The starting design was a 113-residue nanobody against a T9SS type A sorting domain-containing protein from Bacteroidota. Nothing was tested at the bench, so the structures and all changes in binding described here are computational predictions.

Target: MYLDKESCHIHFGLGARQIQLYNLQGKVIREWLVPQGCIFMDVSLKNLPTGIYLFRVTENQGVKGMRVVKI

Starting nanobody: EVQLVESGGGVVQPGGSLRLSCVASRILSDDSIMAWYRQTPGNQRDWLATIVSPRRPYYADSVKGRFTVSRDNAKNTVYLQMNSLRPEDTALYYCRDLYYDYWGQGTLVTVSS

The two are predicted to dock like this:
Amino acid sequence: MYLDKESCHIHFGLGARQIQLYNLQGKVIREWLVPQGCIFMDVSLKNLPTGIYLFRVTENQGVKGMRVVKI
Amino acid sequence: EVQLVESGGGVVQPGGSLRLSCVASRILSDDSIMAWYRQTPGNQRDWLATIVSPRRPYYADSVKGRFTVSRDNAKNTVYLQMNSLRPEDTALYYCRDLYYDYWGQGTLVTVSS
């Protein structure tokens, strides 16, 4: 039996441009462009192995935030 | 804008130990995420360890039990303690700030009899 991961709801402030999902090795696993004016998104974590991942949110001129997620 | 300076590399005999340091130009806090990598000539950088917070280190299987990552936020420094060194550990060692996605310039470790 194979279990898919749920999507993740991410909040961020105005000006976010990109969301990247990293593994602990610092490799980008998935990335999403943030529509202009968007302050949250649902992103898919489907088909990811169990583990610890990092969300990195960037805006026009740098990193806005980074969060640890356990799947 | 963020600068990372690695140091502590050198020549060491097999079985020996070295402690690498990575000094960051920014204040490190509990939400800083720092990592160590190494690179041999002609190859991609290999991940070794990530420290998510002062008490949450993670290791590649190849170095687990021999290498220890730690940090001292008061000194803006991340450490890699390397024990039981082997010739295959010879490499250029890099520190990386995952938050800002910056790399240091590397410090060379040579393990040779």

Numbering runs sequentially along each chain and follows no antibody scheme. The nanobody gripped the target's L24-Q25-G26 loop through hydrogen bonds to its backbone, made by framework Y37 and W47, CDR2 T50 and CDR3 R96. Nearby, binder Y58 lay against target L24 and I52. Binder I33 rested on target L54 and M66, and V52 on target V68. In CDR3, Y99 covered target V63, G65 and M66 while its backbone hydrogen-bonded to target R56.

## Design 1: L98I/Y99F

The CDR3 mutations L98I/Y99F made a better predicted binder, which became the parent sequence. L98 had only grazed the target, whereas I98 packed against target Y22 and G26. F99 kept the backbone hydrogen bond to target R56 and the contact with G65, but traded V63 and M66 for Y22, L54 and R56. Binder Y100 picked up target V63, and V52 reached L54. Without its hydroxyl, the ring may have suited this largely nonpolar patch better, though the credit belongs to the pair.

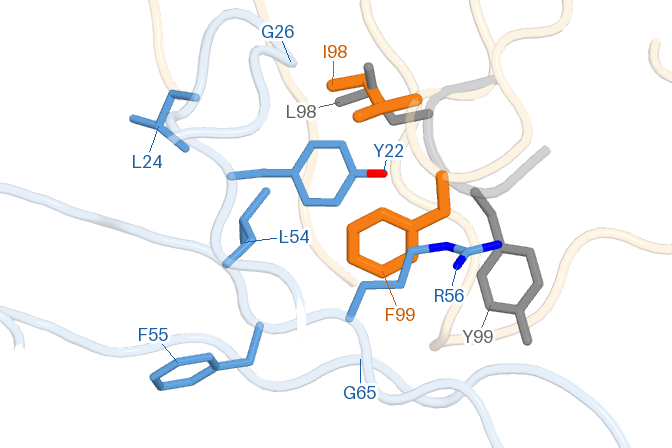
L98I/Y99F near target Y22, G26, L54 and R56, with the old binder laid onto the new pose, old side chains in gray, new ones in orange and target residues in blue. The close-ups each come from a single predicted structure, whose polar contacts are dashed; the text counts only contacts that most of the models share.

## Design 2: R96M/Y100V

With R96M/Y100V in CDR3, predicted affinity was much lower. R96 had hydrogen-bonded to the backbone of target G26, and Y100 had leaned on target V63. Neither replacement held a stable contact. Methionine lacks arginine's hydrogen-bond donors and valine is much shorter than tyrosine, so either could have contributed.

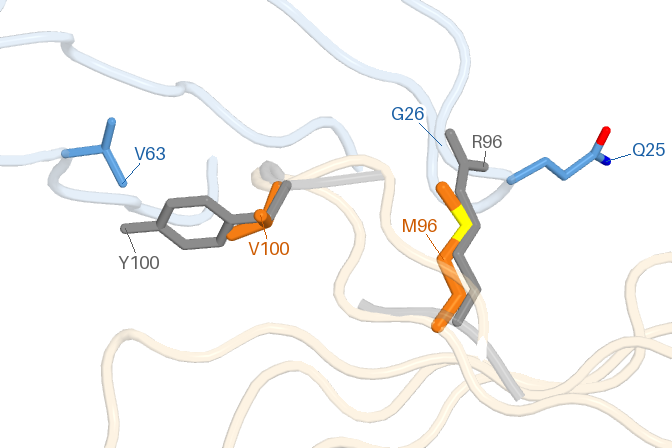
R96M/Y100V with target Q25, G26 and V63.

## Design 3: D31H

D31H in CDR1 left predicted affinity essentially unchanged and was not kept. The aspartate had hydrogen-bonded to the backbone of target G65. Histidine gave up that bond and laid its ring against target V63 and G65, so the new packing may have roughly paid for the lost polar contact.

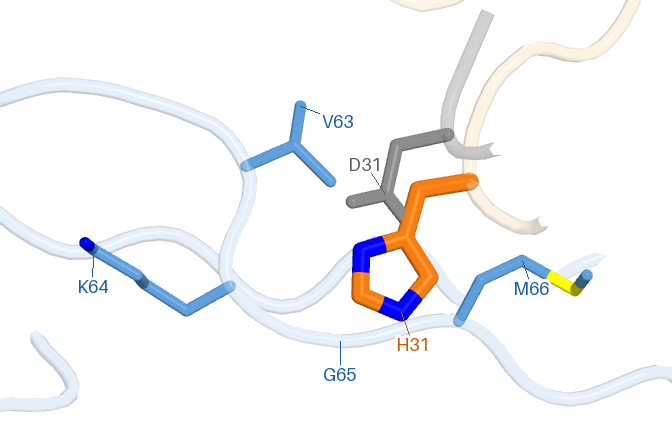
D31H beside target V63, K64, G65 and M66.

## Design 4: I33P

Predicted affinity rose with I33P in CDR1, and the mutation joined the parent sequence. By this stage I33 only brushed target L54, while proline packed against it. The compact ring probably fitted the leucine more closely, and its restricted backbone may also have steadied the loop.

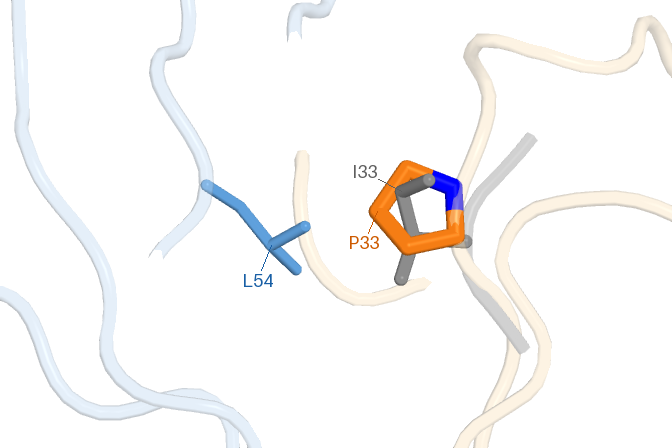
I33P next to target L54.

## Design 5: Y58A/R96F

Y58A in CDR2 together with R96F in CDR3 gave a far poorer predicted binder. Alanine retained only a faint touch on target L24, where tyrosine had covered both L24 and I52. F96 skimmed target Q25 and G26 but could not replace arginine's hydrogen bond to G26. Binder W47 also lost its bond to the L24 backbone. Both mutations loosened the grip on the same loop, and their effects could not be separated.

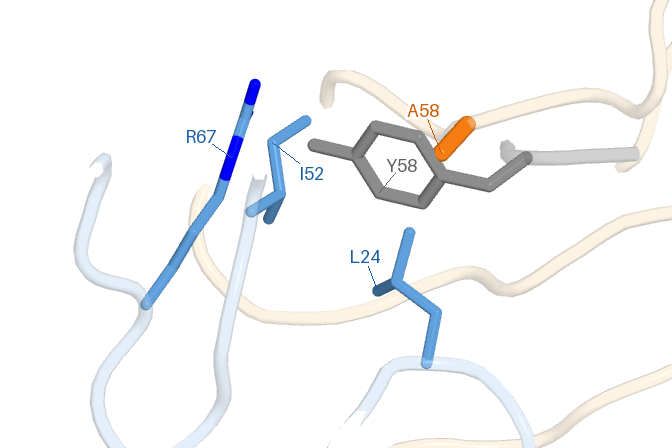
Y58A with target L24, I52 and R67.

## Design 6: Y58R

Y58R alone lowered predicted affinity sharply. Arginine still lay against target L24 and I52, so the contacts did not explain the drop. A flexible, charged chain may cover those hydrophobic residues less well than a flat ring, and the positive charge of nearby target R67 could have added a penalty.

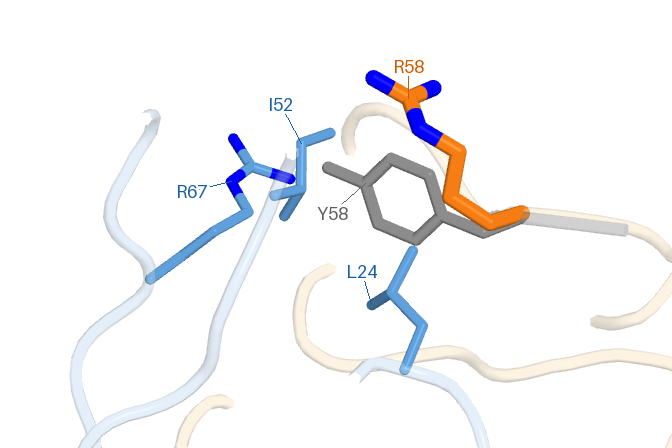
Y58R among target L24, I52 and R67.

## Design 7: I98L/F99L

The CDR3 pair I98L/F99L was a much poorer predicted binder. L98 made backbone hydrogen bonds to target Y22 and R56 in place of isoleucine's packing on Y22 and G26. L99 kept its backbone bond to target R56, but packed only on V63, losing phenylalanine's hold on Y22, L54, R56 and G65. Binder R96 also lost its bond to target G26. The new backbone bonds apparently could not make up for these losses.

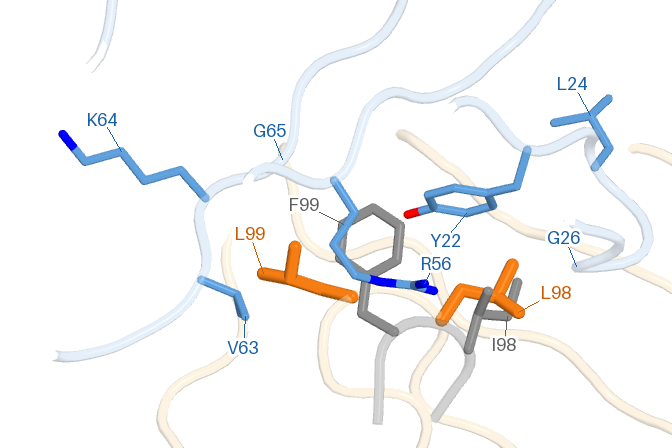
I98L/F99L near target Y22, G26, R56, V63 and G65.

## Design 8: I98N

Predicted affinity fell steeply with I98N. Isoleucine had sat against target Y22 and G26, but the variant could not be placed reliably on the target, so its contacts were unknown. A polar amide would plausibly be a poor substitute for a branched hydrocarbon against the tyrosine ring.

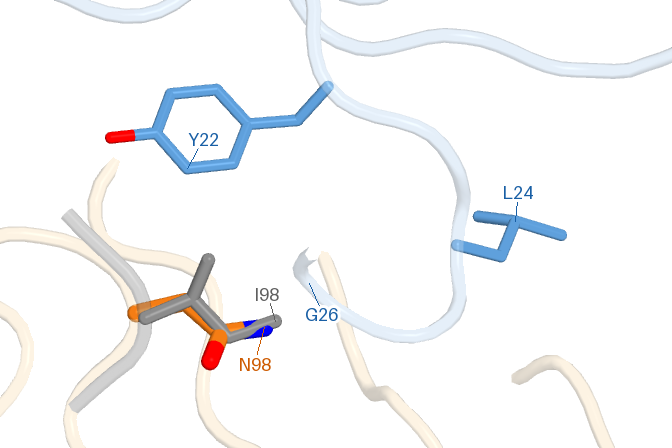
I98N near target Y22, L24 and G26, with the variant laid onto the earlier design's pose.

## Design 9: F99V

F99V produced a far poorer predicted binder. The backbone hydrogen bond to target R56 survived, but valine packed only on V63 and M66, leaving Y22, L54, R56 and G65. Binder P33 and I98 gained contact with target M66, while Y100 lost V63. Valine was probably too small to span the surface that the ring had covered.

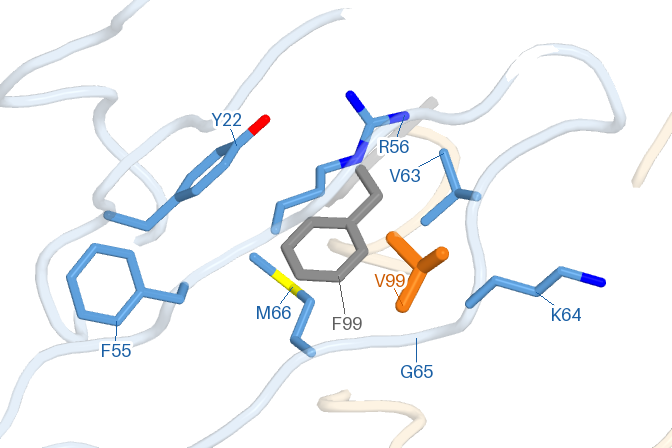
F99V with target Y22, R56, V63, G65 and M66.

## Design 10: I98Q/Y100W

For I98Q/Y100W, predicted affinity was again much lower. In the parent sequence, I98 packed on target Y22 and G26, and Y100 on V63. No trustworthy pose emerged for the variant. Since a polar residue at 98 had been enough to do this in design 8, glutamine was a reasonable suspect, but the tryptophan's effect remained unknown.

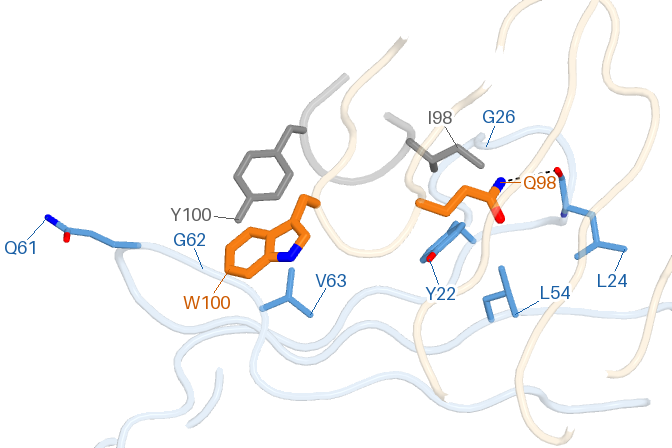
I98Q/Y100W near target Y22, G26, L54 and V63.

## Design 11: D31Q

D31Q yielded a better predicted binder and was carried into the parent sequence. Aspartate had touched target G65 and hydrogen-bonded to its backbone. The longer, neutral glutamine kept a bond to that backbone while packing along target V63 and K64, and binder F99 gained contact with target F55. Histidine had exchanged the bond for packing, so glutamine's advantage may have been that it supplied both.

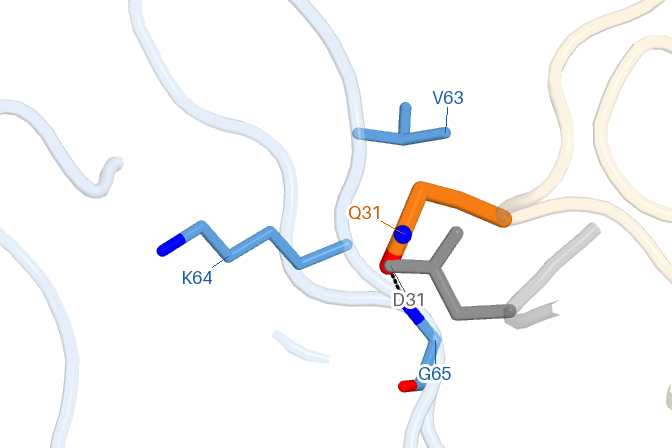
D31Q beside target V63, K64 and G65.

## Design 12: Y58E

Predicted affinity was lower with Y58E. Tyrosine now packed on target L24, I52 and R67, and glutamate kept only the first two. Binder Q31 also lost target V63. The negative charge formed no salt bridge with R67, though the drop was milder than with arginine. With both charges disfavored, the site seemed to prefer a broad, neutral ring.

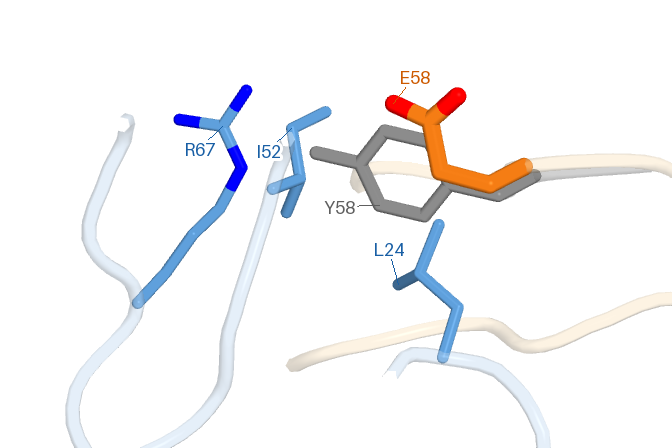
Y58E among target L24, I52 and R67.

## Design 13: R96Y

On its own, R96Y made a much poorer predicted binder. Tyrosine only grazed target Q25 and G26, and its hydroxyl did not take over arginine's bond to the G26 backbone. Binder W47 lost its bond to target L24, and Q31 lost both its G65 bond and its V63 contact. Such widespread changes suggested that R96 helped set the position of the whole nanobody.

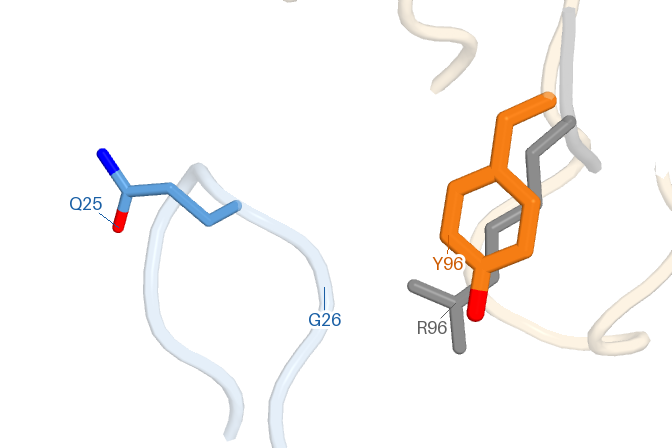
R96Y facing target Q25 and G26.

## Design 14: R56Y/R96H

Combining R56Y in CDR2 with R96H greatly reduced predicted affinity. Binder R56 had packed against target R67 despite their like charges. Y56 removed that repulsion and hydrogen-bonded to R67, as did binder Y58. However, H96 had no lasting target contact, and the bonds from binder W47 and Q31 disappeared as in design 13. Losing R96 was the likelier cause, and it could have masked any benefit from Y56.

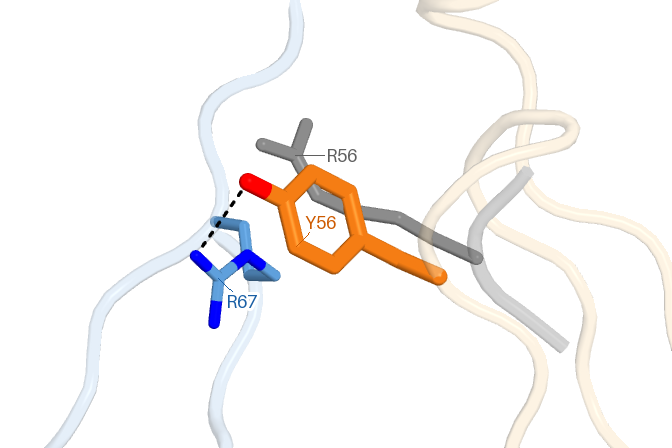
R56Y next to target R67.

## Design 15: R56L/F99L

R56L/F99L was a poorer predicted binder. Leucine at binder position 56 ended both the repulsion and the packing with target R67. L99 kept the backbone bond to target R56 and packed on R56, V63, G65 and M66, but lost Y22, L54 and F55. Binder Q31 gave up V63, K64 and its G65 bond, instead touching G65 and pairing backbone to backbone with target M66. Any relief from removing the charge was apparently too small to offset these losses.

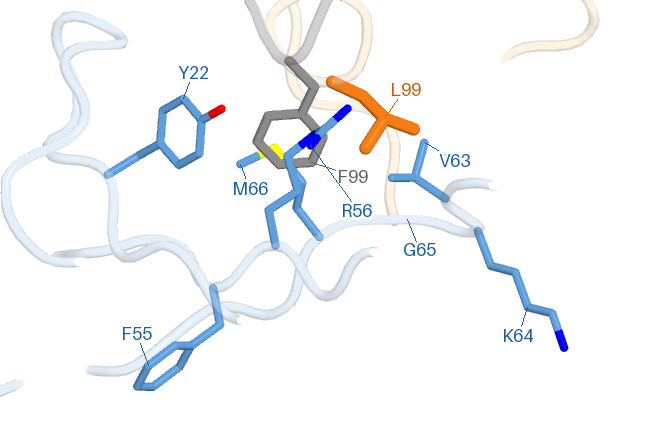
F99L with target Y22, F55, R56, V63, G65 and M66.

## Design 16: F99V

Repeated in the parent sequence that now carried Q31, F99V again left predicted affinity far lower. Valine held the backbone bond to target R56 and sat on V63, G65 and M66, away from phenylalanine's partners Y22, L54 and F55. Binder Q31 again exchanged its contacts for a backbone bond with target M66. Glutamine at 31 evidently did not compensate for a small side chain at 99.

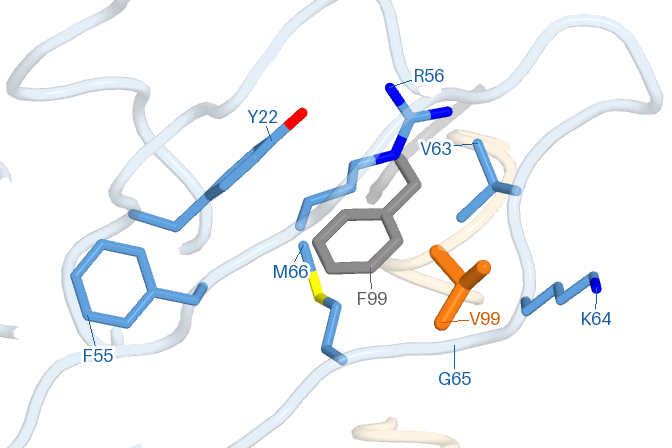
F99V near target Y22, F55, R56, V63, G65 and M66.

## Design 17: F99L

F99L by itself lowered predicted affinity. As in design 15, leucine left target Y22, L54 and F55 for V63 and M66, and binder Q31 shifted in the same way. F99L could therefore account for that result without R56L. Leucine cost less than valine, perhaps because it was long enough to keep packing on target R56.

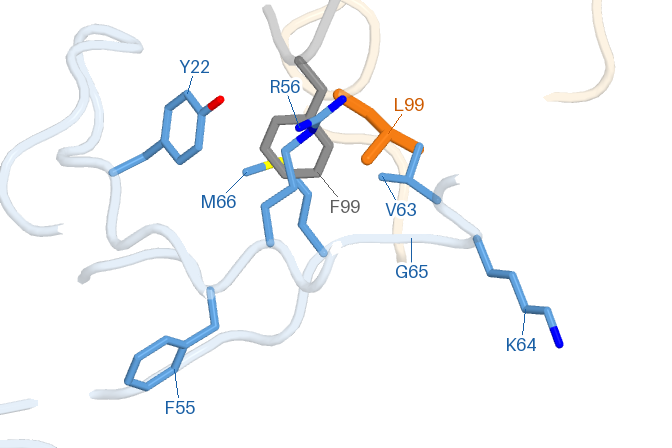
F99L alongside target Y22, F55, R56, V63, G65 and M66.

## The final design and what the target favored

The best overall was design 11, carrying D31Q/I33P/L98I/Y99F. It was a far better predicted binder than the starting nanobody, and its interface was modelled with confidence.

Final nanobody: EVQLVESGGGVVQPGGSLRLSCVASRILSDQSPMAWYRQTPGNQRDWLATIVSPRRPYYADSVKGRFTVSRDNAKNTVYLQMNSLRPEDTALYYCRDIFYDYWGQGTLVTVSS

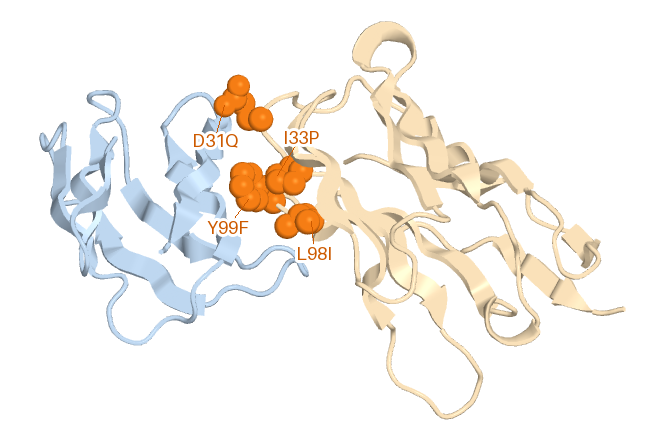
The final complex, with the target in pale blue, the binder in pale orange and the side chains that differ from the start as orange spheres.

The predictions favored a binder that hydrogen-bonded to the backbone of the target's L24-Q25-G26 loop and covered the neighboring strands with nonpolar side chains. Binder Y37, W47, T50 and R96 supplied the loop bonds. The first three were never varied, but every design that replaced R96 had much lower predicted affinity.

On the strands, the preferred residues were phenylalanine at binder 99, spanning target Y22, L54, F55, R56 and G65, and isoleucine at 98, against target Y22 and G26. Proline at binder 33 suited target L54. Glutamine at 31 combined a bond to target G65 with packing on V63 and K64, and tyrosine at 58 covered target L24, I52 and R67. Binder positions 56 and 100 stayed unresolved because neither was mutated alone.

The predictions argued against replacing R96, making 98 polar, putting either charge at 58, or exchanging the ring at 99 for a smaller aliphatic side chain.